# Mutating an antibody Fv against a helix-turn-helix regulator

The target is a helix-turn-helix transcriptional regulator from Bacteroidota: MNDKAYTKWEEMSDKSLLDTIGDFIQSHRLTQNKTQNQVAKDAGISRSTLSLLERGEKVRIDSLIQVLRVLHLLYIMDVFKIQQEISPIEYAKIKKKQRKQASHPKSKNNKKTDVEW

The starting Fv, with each chain numbered sequentially: VH: DVQLQESGPSLVKPSQTLSLTCSVTGDSISIGLISWIRKFPGNRLEYMGYVNLLGVTGYNPSLKSRISITRDTSKNQYYLDLNSVTTEDTATYYCANTNRGYWGQGTLVTVSA VL: DIVLTQSPATLSVTPGNSVSLSCRASQSIETALHWYQQKSHESPRLLIKAASTLDSGIPSRFSGSGSGTDFTLSINSVETEDFGMYFCQQDDTDIYTFGGGTKLEIK

The predicted pose of the binder on its target:
Amino acid sequence: MNDKAYTKWEEMSDKSLLDTIGDFIQSHRLTQNKTQNQVAKDAGISRSTLSLLERGEKVRIDSLIQVLRVLHLLYIMDVFKIQQEISPIEYAKIKKKQRKQASHPKSKNNKKTDVEW
Amino acid sequence: DVQLQESGPSLVKPSQTLSLTCSVTGDSISIGLISWIRKFPGNRLEYMGYVNLLGVTGYNPSLKSRISITRDTSKNQYYLDLNSVTTEDTATYYCANTNRGYWGQGTLVTVSA
Amino acid sequence: DIVLTQSPATLSVTPGNSVSLSCRASQSIETALHWYQQKSHESPRLLIKAASTLDSGIPSRFSGSGSGTDFTLSINSVETEDFGMYFCQQDDTDIYTFGGGTKLEIK
Repeated sequence: MNDKAYTKWEEMSDKSLLDTIGDFIQSHRLTQNKTQNQVAKDAGISRSTLSLLERGEKVRIDSLIQVLRVLHLLYIMDVFKIQQEISPIEYAKIKKKQRKQASHPKSKNNKKTDVEW
Repeated sequence: DVQLQESGPSLVKPSQTLSLTCSVTGDSISIGLISWIRKFPGNRLEYMGYVNLLGVTGYNPSLKSRISITRDTSKNQYYLDLNSVTTEDTATYYCANTNRGYWGQGTLVTVSA
Repeated sequence: DIVLTQSPATLSVTPGNSVSLSCRASQSIETALHWYQQKSHESPRLLIKAASTLDSGIPSRFSGSGSGTDFTLSINSVETEDFGMYFCQQDDTDIYTFGGGTKLEIK
């Protein structure tokens, strides 16, 4: 059990992190009842590239993206969005510049499922 | 590091169910896909099946009517059940993650009346 | 099923010499071919992934080559700890198959 729902990613080697990605890809492929040949063909990569990916070996990052696309896993890209956080001081400055409208929600752009701008 | 250990009976009678446990220990966050493989007398290896991280299984067609692979993620244990065994099921049984090269030590199961 | 045929069944070699082991697949499997070593009373040890990629910690005297249907494991300057069984394994399908093995023994 993860006591704090916090995985210690910083303590993992690069190989262990690659293994984690490979396990994720393989598990979703098998769950969708797709062969390596089917996924590789649809992703525009060789089947051997997909095999390396699933085994935690080095592959091009664009190959990973194509596999994520084929498996419908691109929602992961949400973690790469850069969120603008407004400090309390900056929030106060913004409110002062607003012409008497009392606008209050500060953090509408949250990383999770918030609507983008 | 990650260690896998098979356990279960070493002798099973024909027509009974062979039940084995694979216990995973060590500092692994996830062991990935767990497979069961057996080695017959004469050094022939046979892939029996797998269970993935999401609980989905795949079985060798030659065993499909007799095999069940399950897991208990809270105990980090994986189970093999093989029904209606015969003497031809005598083998050393391994659990493994073949993608990472992790194998248990193997356990010899003899099927004999 | 994809059948993997290994040859020879037994290969005798004097330490210090080099050897090659063959694995042939019944159909093209691209590079989905992996090599294992198994010594007496030990579990299989992964040597080569995807036809040619050494697994971590495997000595560089081991190498793999081939694609499609014909694959070779080479051991340059065999050492005494290298004797044992060698198996090839395919993962072109999700239900894997293994070759029958090659026994490497001292000449």

All structures and binding effects described here are computed, not measured.

## Design 1: heavy-chain L33A

In the heavy-chain L33A variant, predicted recognition of the target is poorer. The CDR-H1 leucine grazes target Q26 and L30, whereas alanine reaches only Q26. Heavy-chain L53 also loses its backbone hydrogen bond to target S27, so L33 may help support the neighboring loop. The starting Fv remains the working design.

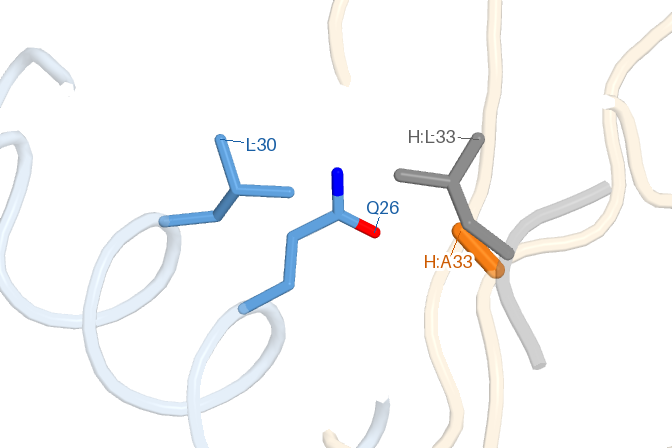
Heavy-chain L33A, with the old side chain in gray, the new one in orange, and target Q26 and L30 in blue. In every panel, a dashed line is a polar contact in that particular model; the text follows the consensus of the predictions, so the two can differ.

## Design 2: heavy-chain L54I and light-chain Y96R

Our calculations indicate that heavy-chain L54I with light-chain Y96R disfavors complex formation. In CDR-H2, leucine rests against target H28 and T31, but isoleucine, which branches nearer the backbone, only skims T31. Position 96 in CDR-L3 grazes target Q26 either way. Heavy-chain L53 loses its hold on target S27, and new contacts from heavy-chain R100 apparently do not compensate. Neither mutation is kept.

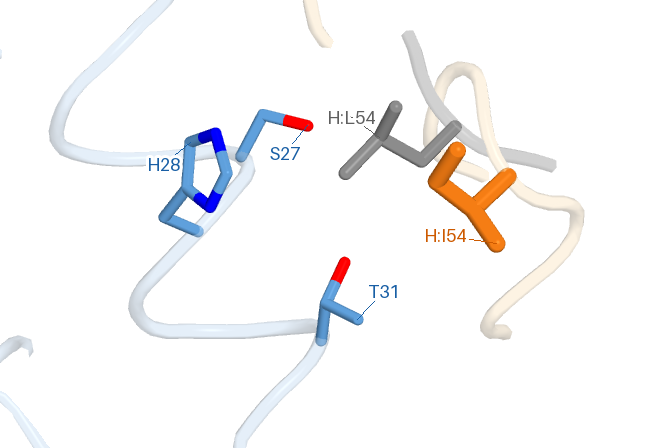
Heavy-chain L54I beside target S27, H28 and T31.

## Design 3: heavy-chain R100Y, light-chain A32W and T53V

Heavy-chain R100Y with light-chain A32W and T53V is predicted to render the binder far less sticky. Tyrosine removes the charge through which R100 in CDR-H3 pairs with target D19 and D23. Light-chain A32 (CDR-L1) and T53 (CDR-L2) start with only glancing contacts, the former to target R47 and the latter to L52 and E57. The mutant cannot be placed reliably on the target, so lost charge is only one possible cause. All three are discarded.

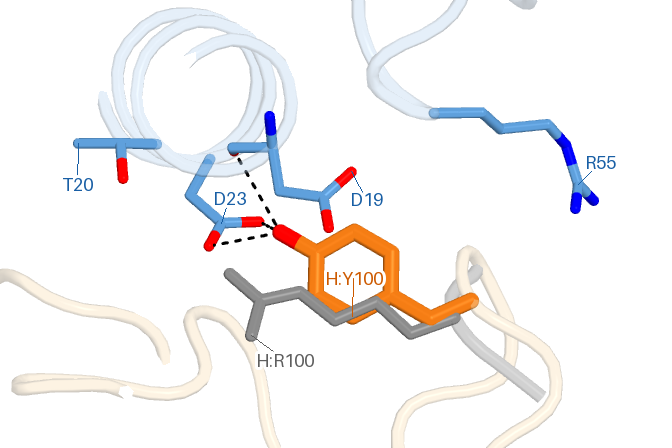
Heavy-chain R100Y with target D19, T20, D23 and R55.

## Design 4: heavy-chain N52T

The binder with heavy-chain N52T is a predicted hit comparable to the working design. The CDR-H2 asparagine hydrogen-bonds to target T31 and the backbone of S27. Threonine gives up both bonds and sits against target S27 and L30, while heavy-chain L53 loses its S27 contacts. The new packing may offset these losses. The working design is unchanged.

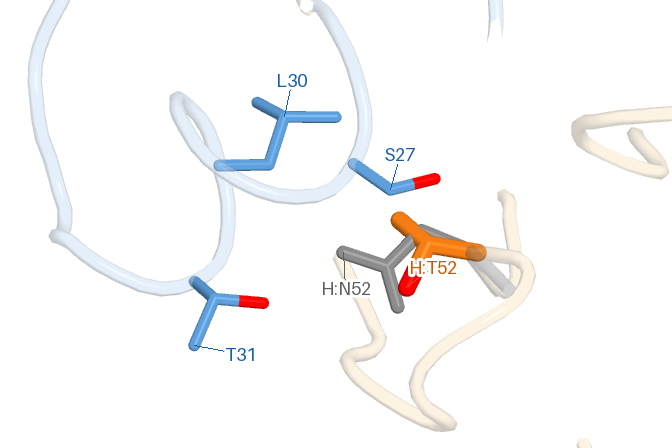
Heavy-chain N52T near target S27, L30 and T31.

## Design 5: heavy-chain L53Y

In the heavy-chain L53Y variant, modelled recognition is intact. The CDR-H2 leucine lies against target D23 and S27 and bonds to S27 through its backbone. Tyrosine retains only the S27 packing but adds a hydrogen bond to target H28. The exchange appears even and is not adopted.

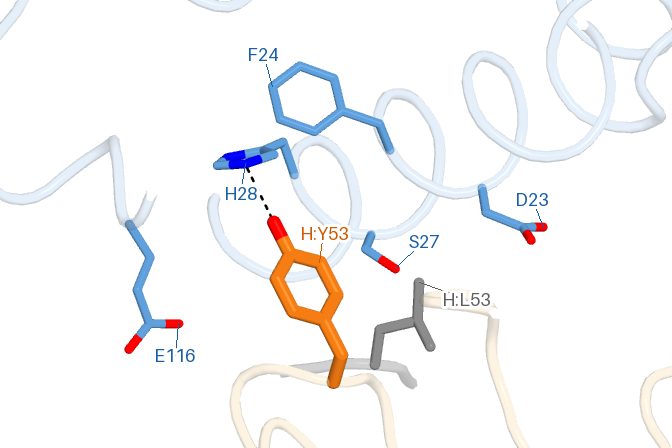
Heavy-chain L53Y among target D23, F24, S27 and H28.

## Design 6: heavy-chain L54Q and light-chain H34D

Our calculations indicate that heavy-chain L54Q with light-chain H34D is about neutral toward complex formation. Glutamine trades leucine's contact with target H28 for hydrogen bonds to S27 and T31, although heavy-chain N52 and L53 each lose an interaction with S27. In CDR-L1, aspartate forms a salt bridge to target R55, replacing histidine's hydrogen bond and packing. Gains and losses seem to cancel, and neither mutation carries forward.

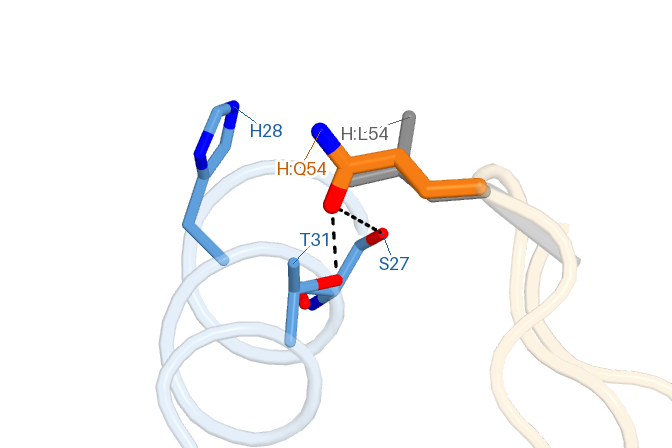
Heavy-chain L54Q with target S27, H28 and T31.

## Design 7: heavy-chain N52T and light-chain T31D

In the model, heavy-chain N52T with light-chain T31D renders the binder stickier. Heavy-chain T52 again exchanges hydrogen bonds for contact with target L30. In CDR-L1, a threonine that hardly reaches target R47 and S48 becomes an aspartate that salt-bridges R47 and hydrogen-bonds to S48. A close approach of like charges, light-chain K49 and target K15, also disappears.

Because N52T alone is neutral, the aspartate probably supplies the gain, though the two could cooperate. Both enter the working design.

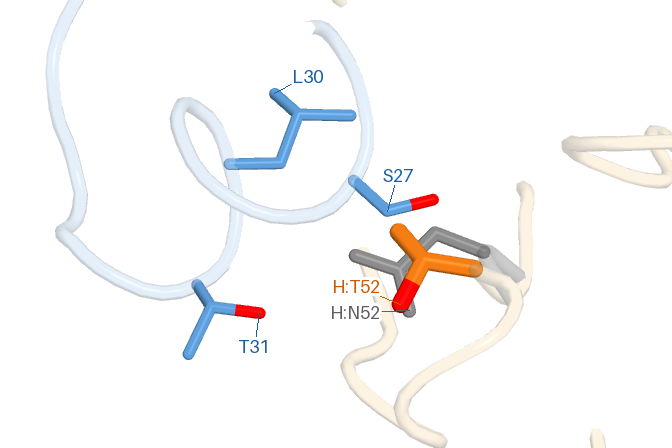
Heavy-chain N52T alongside target S27, L30 and T31.

## Design 8: heavy-chain I29M

With heavy-chain I29M, the binder is computed to be about as strong a hit as the working design. The CDR-H1 isoleucine already meets target W9 and M12, and the longer methionine reaches Y6 as well. The cost of ordering a flexible side chain may absorb that benefit. Isoleucine stays.

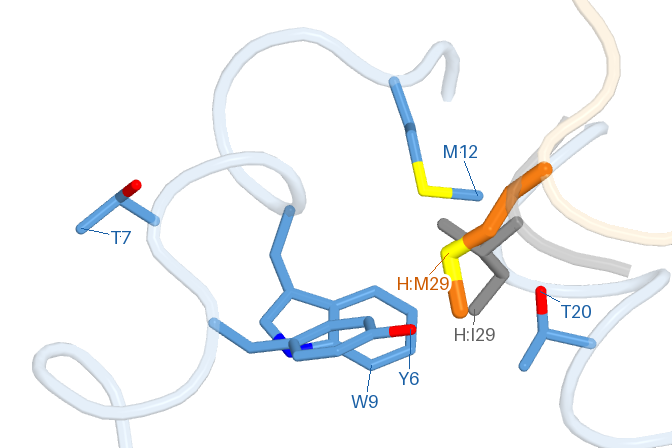
Heavy-chain I29M near target Y6, W9 and M12.

## Design 9: heavy-chain T52D and light-chain D31T

In the variant with heavy-chain T52D and light-chain D31T, predicted recognition is far poorer. Heavy-chain D52 still meets target S27 but leaves L30. Light-chain T31 keeps the hydrogen bond to target S48 but cannot salt-bridge R47. Losing an ion pair while placing a charge near a leucine could explain the large drop, despite new bonds from light-chain E30 to target S48. Both are rejected.

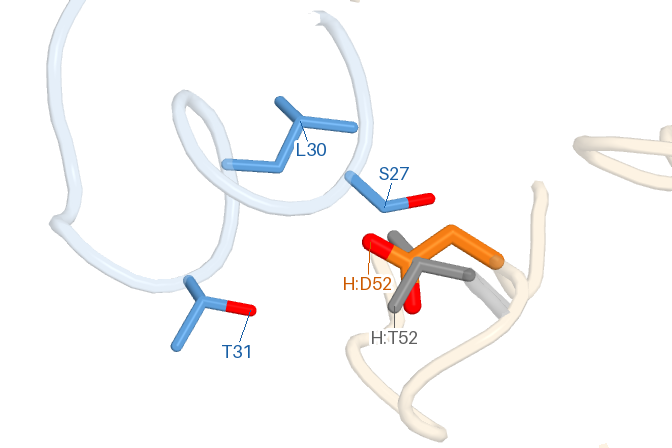
Heavy-chain T52D beside target S27, L30 and T31.

## Design 10: heavy-chain G32N and L33H, light-chain H34W

Our calculations indicate that heavy-chain G32N and L33H with light-chain H34W disfavor complex formation. In CDR-H1, position 32 still only brushes target D23, and position 33 brushes Q26 but no longer L30. Light-chain W34 leans on target R55 without histidine's hydrogen bond, and light-chain D31 loses its bond to target S48. These polar losses may matter, but no single mutation can be blamed. None is kept.

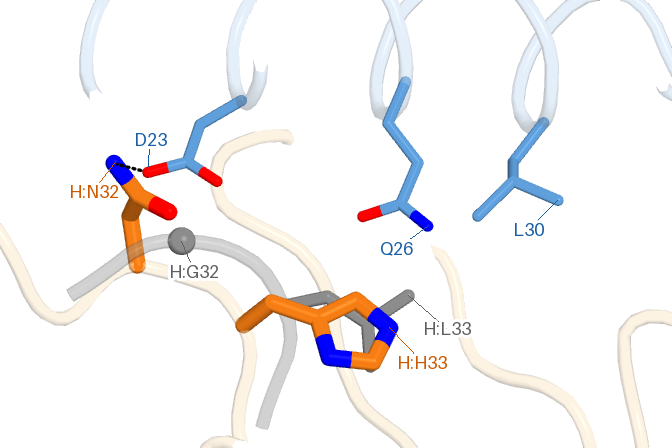
Heavy-chain G32N and L33H with target D23, Q26 and L30.

## Design 11: heavy-chain L53F and light-chain D92P

Heavy-chain L53F with light-chain D92P is expected to make the binder less sticky. Phenylalanine contacts target F24 and S27 instead of D23, while heavy-chain L54 comes away from target S27 and H28. In CDR-L3, proline loses aspartate's faint contacts with target N37 and R47. Crowding by the aromatic ring or backbone restriction by proline could be responsible, and the pair is dropped.

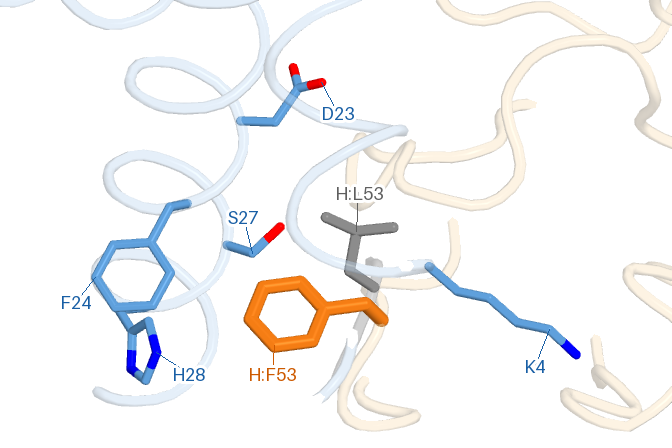
Heavy-chain L53F among target D23, F24, S27 and H28.

## Design 12: heavy-chain G32F and L53P, light-chain D94G

The binder with heavy-chain G32F and L53P and light-chain D94G is a far weaker predicted hit than the working design. Despite its bulk, phenylalanine only skims target D23, as glycine does, and proline meets target S27 in place of D23. In CDR-L3, D94G removes both a salt bridge to target R29 and contact with L30. The binder also shifts on the target, so the lost bridge is just one plausible contributor. The working design stands.

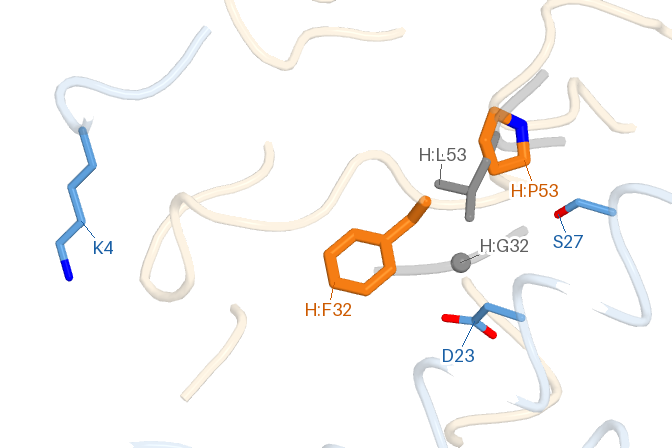
Heavy-chain G32F and L53P near target K4, D23 and S27.

## Design 13: heavy-chain Y50R and R100S, light-chain H34L

With heavy-chain Y50R and R100S and light-chain H34L, modelled recognition is poorer. Arginine in CDR-H2 preserves tyrosine's contact with target L30, and light-chain L34 meets target R55 but loses the hydrogen bond. The short, neutral heavy-chain S100 forfeits the salt bridge to target D23 and scarcely reaches D19, and the binder changes position. This again suggests a role for R100 without isolating it. None of the three is retained.

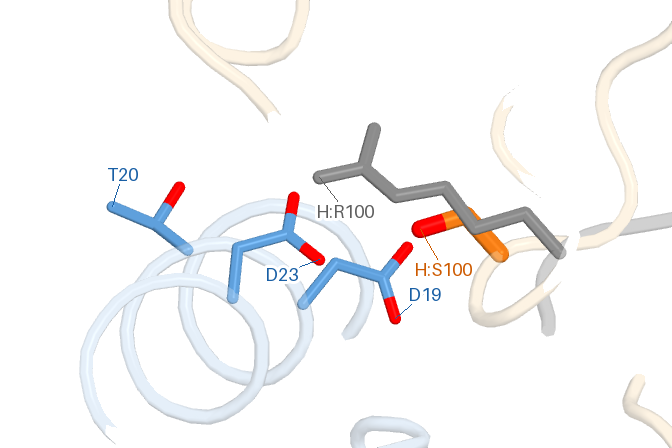
Heavy-chain R100S with target D19, T20 and D23.

## Design 14: light-chain I29F and D31M

Our calculations indicate that light-chain I29F with D31M disfavors complex formation. Position 29 in CDR-L1 makes no lasting target contact before or after. Methionine loses aspartate's salt bridge to target R47 and hydrogen bond to S48. Although light-chain D91 picks up R47, the result fits a preference for an acid at position 31, with an indirect effect of I29F also possible. Both are discarded.

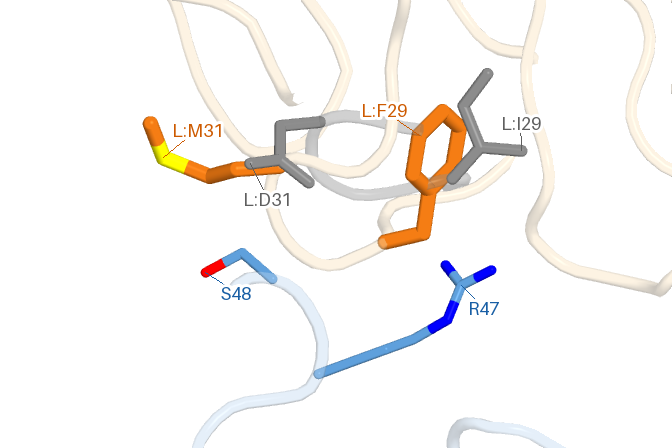
Light-chain I29F and D31M with target R47 and S48.

## Design 15: heavy-chain V56T

In the model, heavy-chain V56T renders the binder stickier. The CDR-H2 valine rests against target T31. Threonine has nearly the same shape and preserves that fit, while its hydroxyl adds a hydrogen bond to the same residue. With no other contact changing, this bond is the likely reason for the gain. V56T joins the working design.

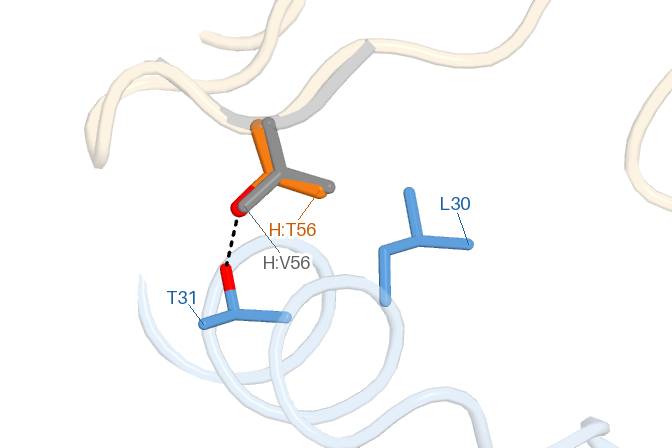
Heavy-chain V56T beside target L30 and T31.

## Design 16: heavy-chain S30T

The binder with heavy-chain S30T is a predicted hit on a par with the working design. The CDR-H1 serine grazes target D23, and threonine also grazes T20. Such marginal contacts probably contribute little, and the working design is unchanged.

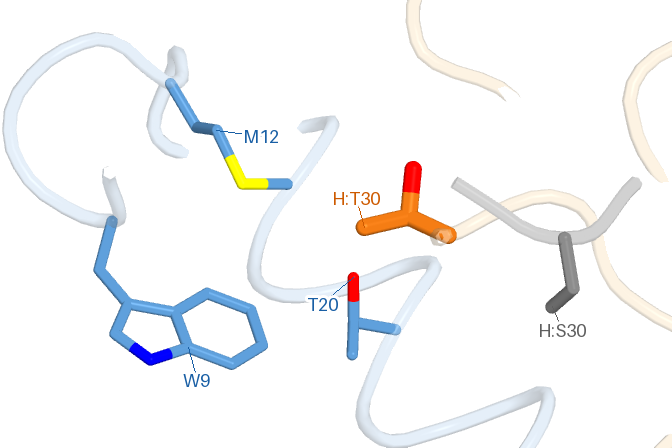
Heavy-chain S30T near target W9, M12 and T20.

## Design 17: heavy-chain S30T and L53S, light-chain D92Y

In the variant with heavy-chain S30T and L53S and light-chain D92Y, predicted recognition is better. Heavy-chain T30 stays at the fringe, near target M12, T20 and D23. Heavy-chain S53 gives up leucine's contact with target D23 but keeps the backbone bond to S27. Light-chain Y92 replaces a salt bridge to target R47 with packing against it and a hydrogen bond to N37.

Since light-chain E30 and D31 also pair with target R47, another acid may be dispensable. S30T alone is neutral, but the effects of L53S and D92Y cannot be separated. All three are kept.

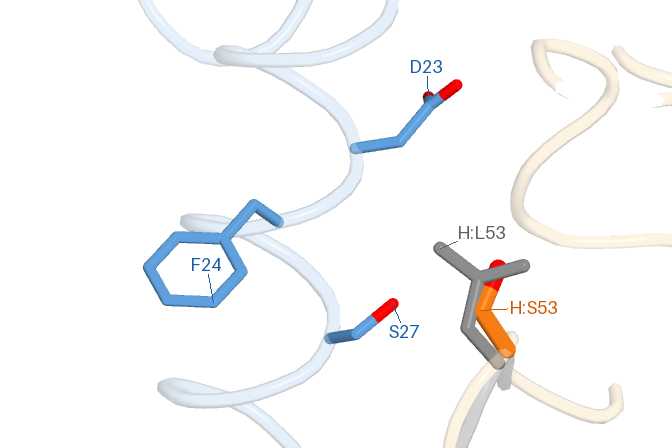
Heavy-chain L53S with target D23, F24 and S27.

## The resulting Fv and what the target wants

Design 17 is the best overall, with a confidently modelled interface and far better predicted binding than the starting Fv. It carries heavy-chain S30T, N52T, L53S and V56T, and light-chain T31D and D92Y.

Its sequence is: VH: DVQLQESGPSLVKPSQTLSLTCSVTGDSITIGLISWIRKFPGNRLEYMGYVTSLGTTGYNPSLKSRISITRDTSKNQYYLDLNSVTTEDTATYYCANTNRGYWGQGTLVTVSA VL: DIVLTQSPATLSVTPGNSVSLSCRASQSIEDALHWYQQKSHESPRLLIKAASTLDSGIPSRFSGSGSGTDFTLSINSVETEDFGMYFCQQDYTDIYTFGGGTKLEIK

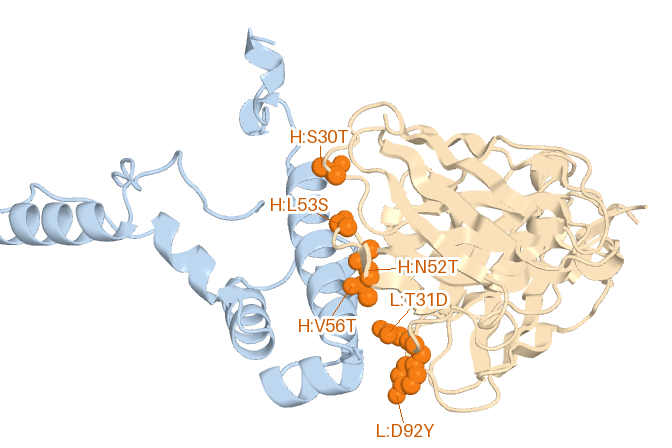
The whole final complex, with the target in pale blue, the binder in pale orange and the mutated side chains as orange spheres.

The predictions favor charges matched to each patch of the target. Light-chain E30 and D31 offer acids to target R47, with D31 also bonding to S48, while light-chain Y92 adds an aromatic surface and reaches target N37. Light-chain D94 pairs with target R29, light-chain K49 with target E57, and heavy-chain R100 with target D23. Heavy-chain N99 bonds to target Q26 and joins light-chain H34 against target R55.

Along the target helix from S27 to T31, the models favor close packing with well-placed hydrogen bonds. Heavy-chain Y50 and T52 cover target L30, heavy-chain L54 covers S27 and H28, and a small hydroxyl-bearing residue at heavy-chain 56 bonds to T31. Heavy-chain 53 accommodates leucine, tyrosine or serine.

The predictions argue against shortening heavy-chain L33 to alanine. Less certainly, because these mutations come in combinations, they discourage removing the charge of heavy-chain R100 or light-chain D31 or D94, placing an acid at heavy-chain 52, or putting proline at heavy-chain 53 or light-chain 92.